The binder covers a largely helical surface of a Toprim domain-containing protein, together with part of a strand and several neighbouring loops. Hydrophobic side chains lie along this surface, with lysines and aspartates around them. All structures and binding effects described here are computed, and none is measured.

Target sequence: MFHLGVVDNPYPGHEGYKGKLVIPYITPSGVVDLRFRSIRGEDPKYIGLPGAKTTMFNAQVVLTANGYICVTEGEIDCITVAAKTGHPAVGIPGANNWKPYYTKILDDFDTVIVLADGDSPGLEFGKKISRELGNVNIIQMPEGHDVNSIVLQEGSGWLDERIRKCFVR

Starting binder sequence: MKYRILVYLDGILLTGAKLKKKKKEITLEEVKEKAKELLKEVKEEEGDDFDPDDFPVVIPEEGKNRFIVYFNKKR

This is the structural model for those sequences.
Amino acid sequence: MFHLGVVDNPYPGHEGYKGKLVIPYITPSGVVDLRFRSIRGEDPKYIGLPGAKTTMFNAQVVLTANGYICVTEGEIDCITVAAKTGHPAVGIPGANNWKPYYTKILDDFDTVIVLADGDSPGLEFGKKISRELGNVNIIQMPEGHDVNSIVLQEGSGWLDERIRKCFVR
Amino acid sequence: MKYRILVYLDGILLTGAKLKKKKKEITLEEVKEKAKELLKEVKEEEGDDFDPDDFPVVIPEEGKNRFIVYFNKKR
Repeated sequence: MFHLGVVDNPYPGHEGYKGKLVIPYITPSGVVDLRFRSIRGEDPKYIGLPGAKTTMFNAQVVLTANGYICVTEGEIDCITVAAKTGHPAVGIPGANNWKPYYTKILDDFDTVIVLADGDSPGLEFGKKISRELGNVNIIQMPEGHDVNSIVLQEGSGWLDERIRKCFVR
Repeated sequence: MKYRILVYLDGILLTGAKLKKKKKEITLEEVKEKAKELLKEVKEEEGDDFDPDDFPVVIPEEGKNRFIVYFNKKR
């Protein structure tokens, strides 16, 4: 459960958050961060709380995932994978926010499946992770798509089929 | 024997390790020491100056050969 919301009546000094999607980072200890995403195409696309450092989104799924895990660029794609396909997934909130020590969280899985945006930065994100982990499969989305948009267009079965192909037998 | 450590700081999963130990079971003290070492690596990578508390909670998950270690920052 991801508990998404929209900021409707911000307090004074928080007017810049109005109308944005609220993405809470939920842990067993409670909500540890909030990120805000523009819904109407305004820049910047994402903003965070002042002074907050980025962390891996949905990281607690690491405790229950077995054998494989998906990695996405950003929170929305992660939510799409988890909610629409049921596969375990974590999100990196912006490709620039990958931390080398995340490899030590992910290196126990037989396969790490990077679901990369369908552009050059998306491919570079997957390649960076593949250089740091020895067990990566990269599924790049079709040109111009991210995970969320391709699932909206083609349905979750499209993505599910491609994820399952990473389980070689 | 292979085992896994996952390390949390202030409720956030930050890092971990996969280690081998051939014949001897790892002790809780060895888990705590390894977890402190892993946090030091994160601290150095981030350029942070936090100090973790001295008494982390260690949760063994025997069926998974895994330990979960919870630190909080000193206030």

In the starting model, the binder's second strand lies against target V32, T55, A59, V62, Y101 and I105. Its first helix meets target K99, P100, Y101 and K104, while binder R4 and K18 reach target D107 and D108. Each candidate makes one substitution in the current lead, initially the starting design, and is compared with that lead.

The first candidate changes L to F at position 6, which is predicted to strengthen the interaction with the target. In the binder's first strand, L6 only grazes target V62 and L63, whereas F6 rests against both and reaches I105. The larger ring probably fills hydrophobic space that leucine leaves open. Binder Y8 also gains contact with L63, although R4 loses contact with I105 and K64 loses its hydrogen bond to the L63 backbone. This candidate becomes the current lead.

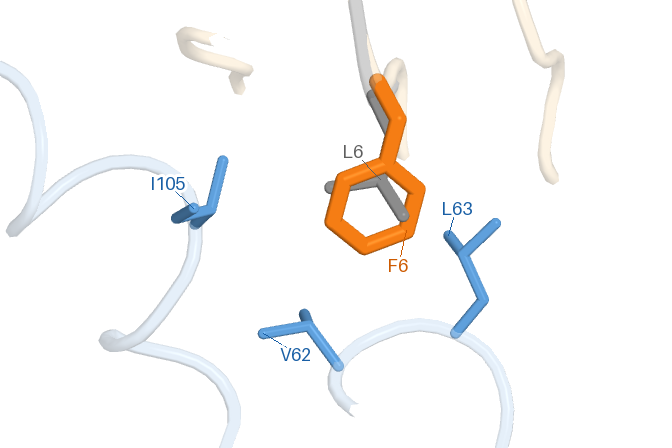
L to F at position 6 beside target V62, L63 and I105, with the old side chain gray, the new one orange and target residues blue. In every panel, a dashed line is a polar contact in that particular model; the discussion ignores those that don't recur across predictions.

R to H at position 4 is expected to weaken the complex greatly. Binder R4, also in the first strand, hydrogen-bonds to the backbone of target K104 and forms a salt bridge with D107. With histidine, no reliable binding arrangement emerges, possibly because this shorter, mostly neutral side chain supplies neither the reach nor the charge.

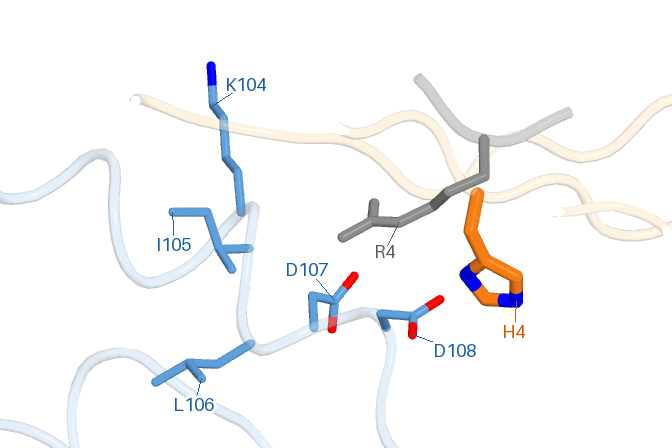
R to H at position 4, with target K104, I105, L106, D107 and D108.

E to L at position 46 seems to hurt predicted binding severely. From the binder's first helix, E46 lies against target K99 and Y101, pairing with the lysine's charge and hydrogen-bonding to the tyrosine. Leucine can make neither polar interaction, which may explain why the variant cannot be placed on the target with confidence.

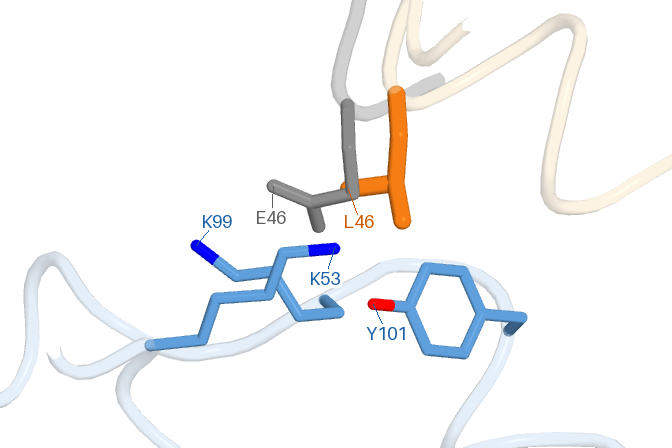
E to L at position 46, with target K53, K99 and Y101.

E to D at position 45 sharply weakens the modelled interaction. Binder E45 rests on target P100 and Y101, and the aspartate variant yields no dependable complex. Because the charge is preserved, the likely causes are the shorter side chain and aspartate's poorer fit in a helix.

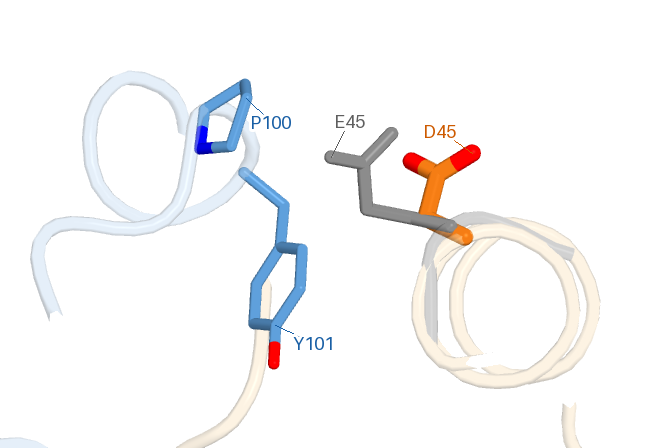
E to D at position 45, with the variant laid onto the earlier design's pose beside target P100 and Y101.

R to L at position 66 is expected to weaken the complex. In the binder's fourth strand, R66 lies along target L63 and hydrogen-bonds to its backbone, while L66 keeps no consistent contact. Binder T15 gains a hydrogen bond to the target Y101 backbone, but Y8 loses L63. Arginine's length and polar tip appear to suit this site better than a purely hydrophobic group.

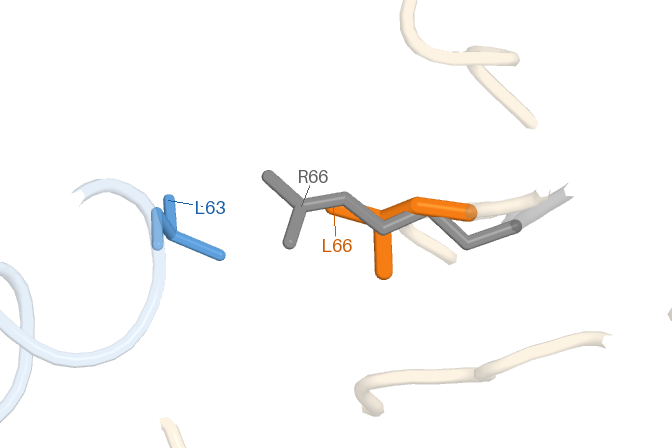
R to L at position 66, with target L63.

E to Y at position 41 seems not to matter for predicted binding. This helix position trades a salt bridge with target K104 for contact with Y101. Binder T15 gains a hydrogen bond to the Y101 backbone, and E45 loses contact with P100. The gains and losses may roughly cancel, and the current lead keeps E41.

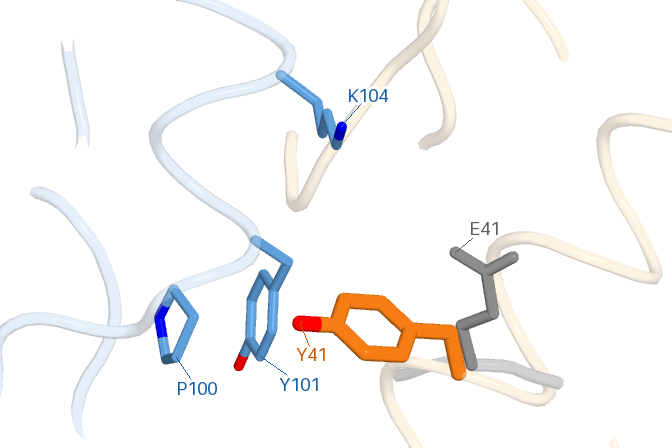
E to Y at position 41, with target P100, Y101 and K104.

D to G at position 48 weakens the computed interaction. Binder D48 sits in a loop, where it touches target K53 and forms a salt bridge with it, and glycine makes no lasting contact. Binder T15 again bonds to the Y101 backbone and Y8 loses L63. The missing charge pair, perhaps with a looser loop, is a plausible cause.

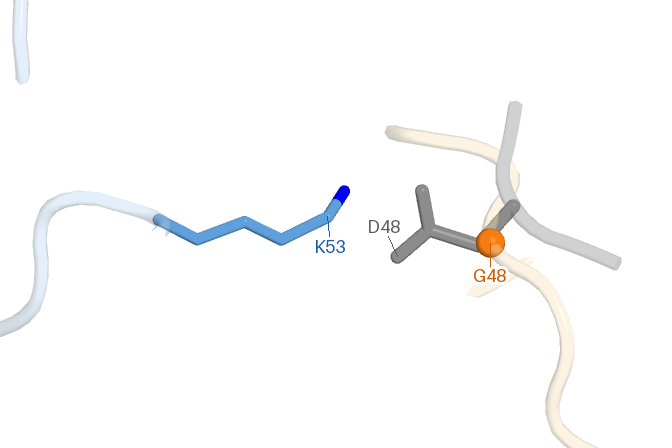
D to G at position 48, with target K53.

V to D at position 42 is expected to leave the complex much weaker. Binder V42 presses against target Y101 from the first helix, and the variant has no convincing bound model. Placing a carboxylate against the aromatic ring probably costs hydration without providing a charged partner.

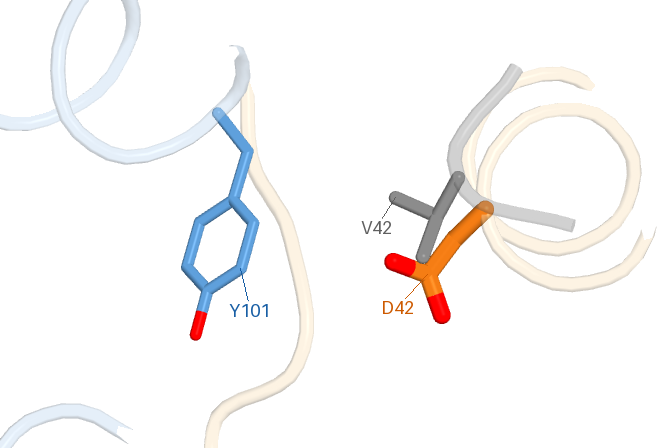
V to D at position 42, with target Y101.

L to E at position 38 seems to help predicted binding. On the same helix, L38 hardly reaches target K104, whereas E38 lies against it and forms a salt bridge. Binder Y8 loses contact with L63, but the new charge pair apparently outweighs this. The candidate becomes the current lead, carrying F6 and E38.

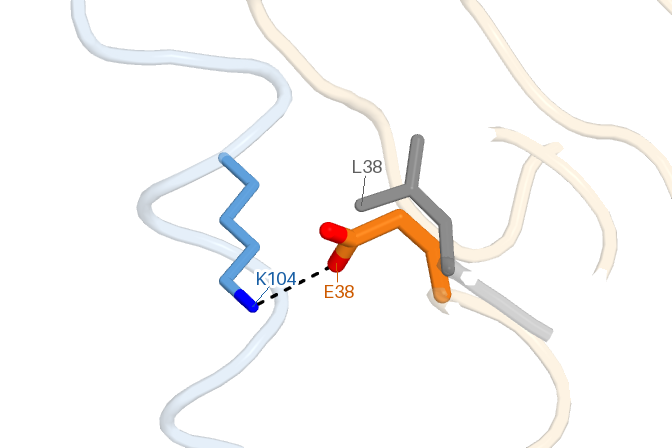
L to E at position 38, with target K104.

R to E at position 4 greatly weakens the modelled interaction. In the current lead, R4 bonds to the target K104 backbone and forms salt bridges with D107 and D108. The glutamate variant has no reliable placement, consistent with repulsion from these aspartates. Together with the histidine result, this suggests a need for positive charge.

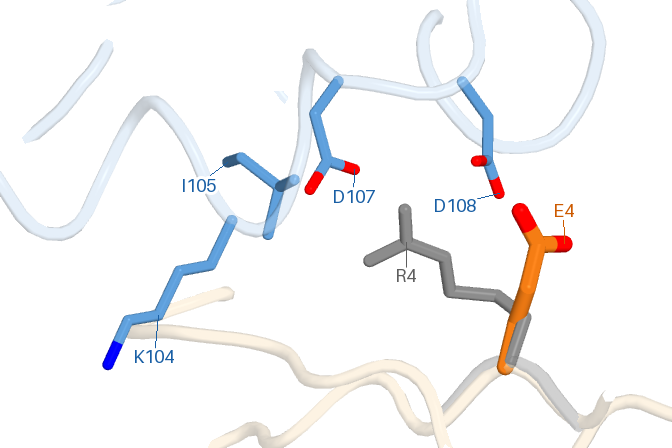
R to E at position 4, with the variant laid onto the earlier design's pose beside target K104, I105, D107 and D108.

G to Y at position 16 is expected to weaken the complex considerably. In the binder's second strand, G16 only skims target K104 and I105. Tyrosine contacts both, as well as D108, to which it hydrogen-bonds, and the backbones of binder G11 and L13 gain hydrogen bonds to target T27 and Y101, respectively. However, binder R4 loses its links to K104 and D107, and F6 loses I105. The bulky ring seems to displace interactions worth more than those it adds.

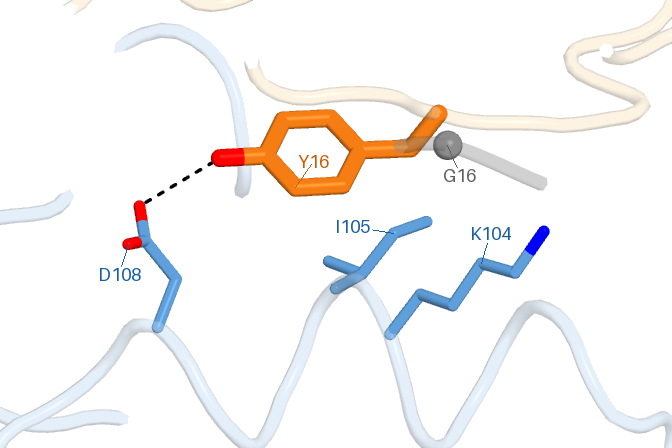
G to Y at position 16, with target K104, I105 and D108.

L to W at position 13 seems to hurt predicted binding badly. Binder L13, in the second strand, nestles against target A59 and I105, while W13 contacts Y101 instead. Binder L14 picks up V62 and I105, and Y8 regains L63. This rearrangement suggests that tryptophan does not fit the space leucine occupies.

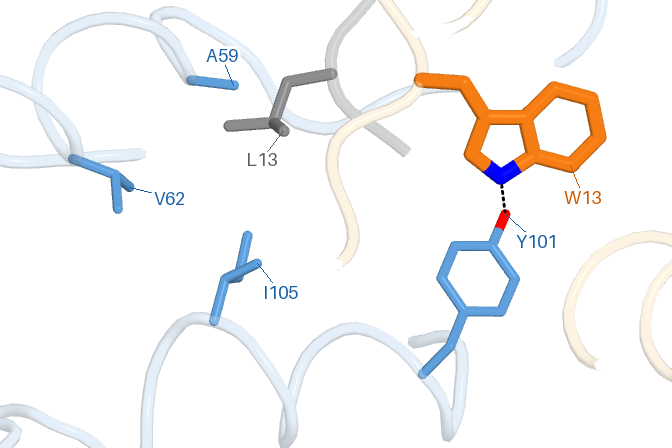
L to W at position 13, with target A59, V62, Y101 and I105.

K to R at position 64 leaves the computed interaction essentially alone. Either side chain merely brushes target L63 from a binder loop, so this conservative exchange has little to alter. The current lead keeps K64.

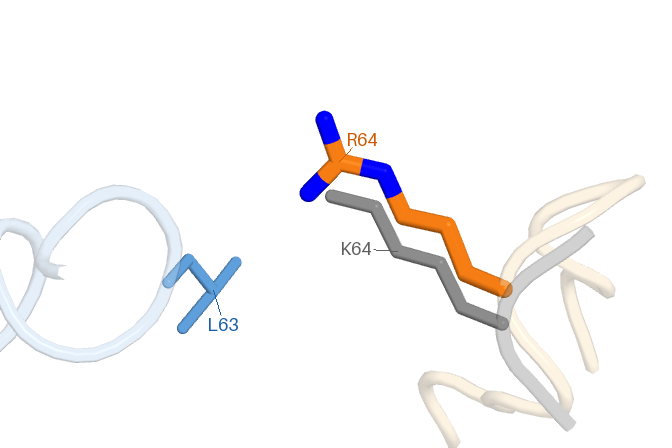
K to R at position 64, with target L63.

I to Q at position 12 is expected to weaken the complex greatly. Binder I12 extends from the second strand onto target V32 and T55, and with glutamine the binding arrangement becomes uncertain. A flexible polar amide is probably a poor replacement for a branched hydrophobic group on this patch.

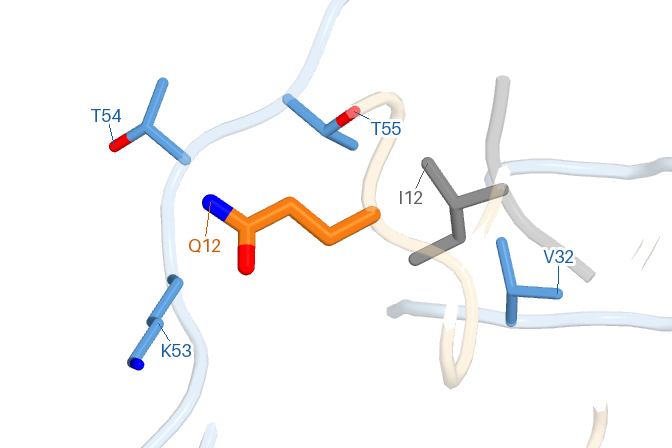
I to Q at position 12, with target V32, K53, T54 and T55.

L to F at position 13 seems very damaging to predicted binding. No trustworthy complex emerges to replace the one in which leucine meets target A59 and I105. Phenylalanine and tryptophan are both hydrophobic, so the difficulty here is more likely the size and flat shape of an aromatic ring.

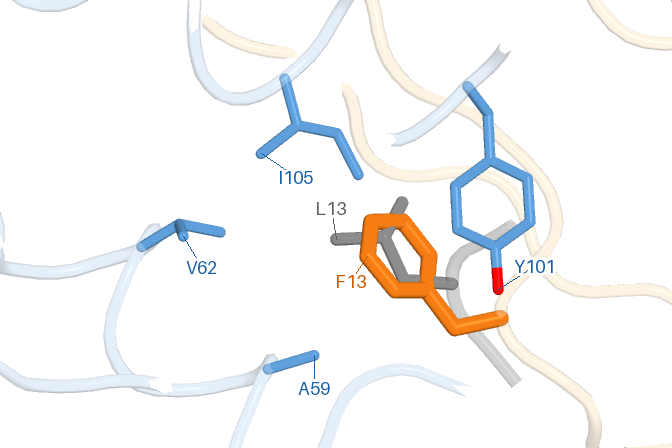
L to F at position 13, with target A59, V62, Y101 and I105.

R to K at position 4 strengthens the modelled interaction. Lysine retains the hydrogen bond to the target K104 backbone and the salt bridge with D107, and it lies against D108 where arginine forms a salt bridge. Binder K18 gains a hydrogen bond to the D107 backbone. Unlike histidine and glutamate, lysine preserves a long, positive side chain, although the contacts do not fully explain its advantage over arginine. This candidate becomes the current lead.

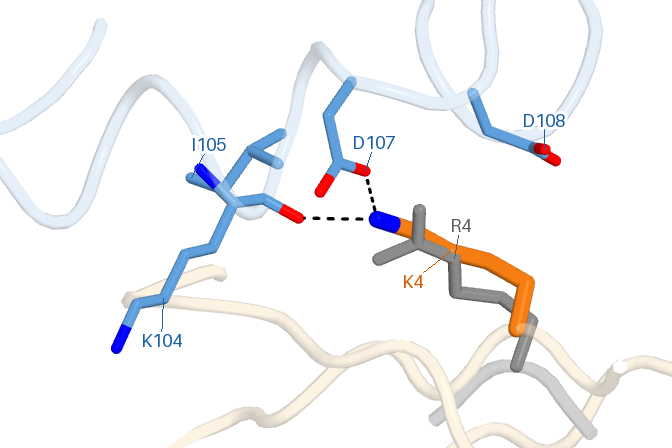
R to K at position 4, with target K104, I105, D107 and D108.

A to G at position 17 is expected to leave the complex about unchanged. Both residues in this second-strand position make only marginal contact with target K104, so the methyl group probably contributes little. The current lead keeps A17.

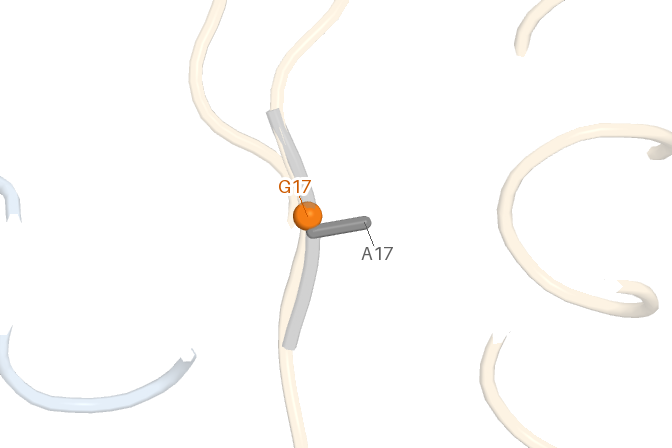
A to G at position 17, with no target residue close enough to be drawn.

The best design overall combines L to F at position 6, L to E at position 38 and R to K at position 4. It is predicted to bind far better than the starting design, with a confidently modelled interface.

Final binder sequence: MKYKIFVYLDGILLTGAKLKKKKKEITLEEVKEKAKEELKEVKEEEGDDFDPDDFPVVIPEEGKNRFIVYFNKKR

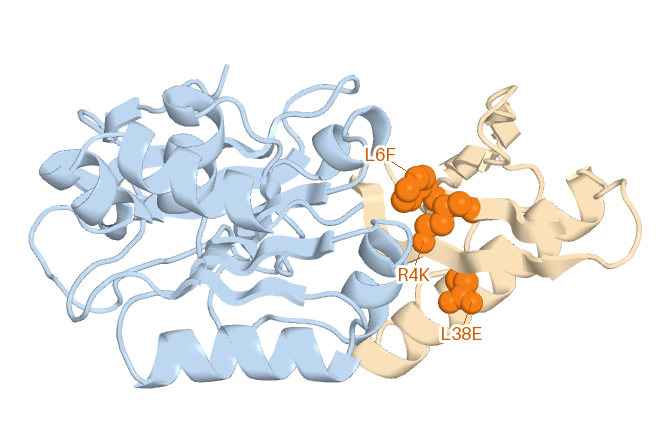
The whole final complex, with the target pale blue, the binder pale orange and the side chains that differ from the start as orange spheres.

For this target, the predictions favor closely fitted hydrophobic side chains bordered by complementary charges. The binder's strands supply an aromatic ring at position 6 for target V62, L63 and I105, and aliphatic groups at positions 12 and 13 for V32 and T55 and for A59 and I105, respectively. Target Y101 is best served by a nonpolar residue at binder position 42 and full-length glutamates at 45 and 46. Acidic residues at binder positions 38, 46 and 48 match target K104, K99 and K53, while position 41 accepts glutamate or tyrosine. A long, positive side chain at position 4, preferably lysine, suits target D107 and D108, and arginine at 66 suits the backbone of L63.

The predictions disfavor aromatic bulk at binder positions 13 and 16, polar or charged replacements at 12 and 42, histidine or an acid at 4, shortening at 45, and removal of the polar groups at 46, 48 and 66. Added contacts appear to help only when the existing hydrophobic fit and charge pairs are largely preserved.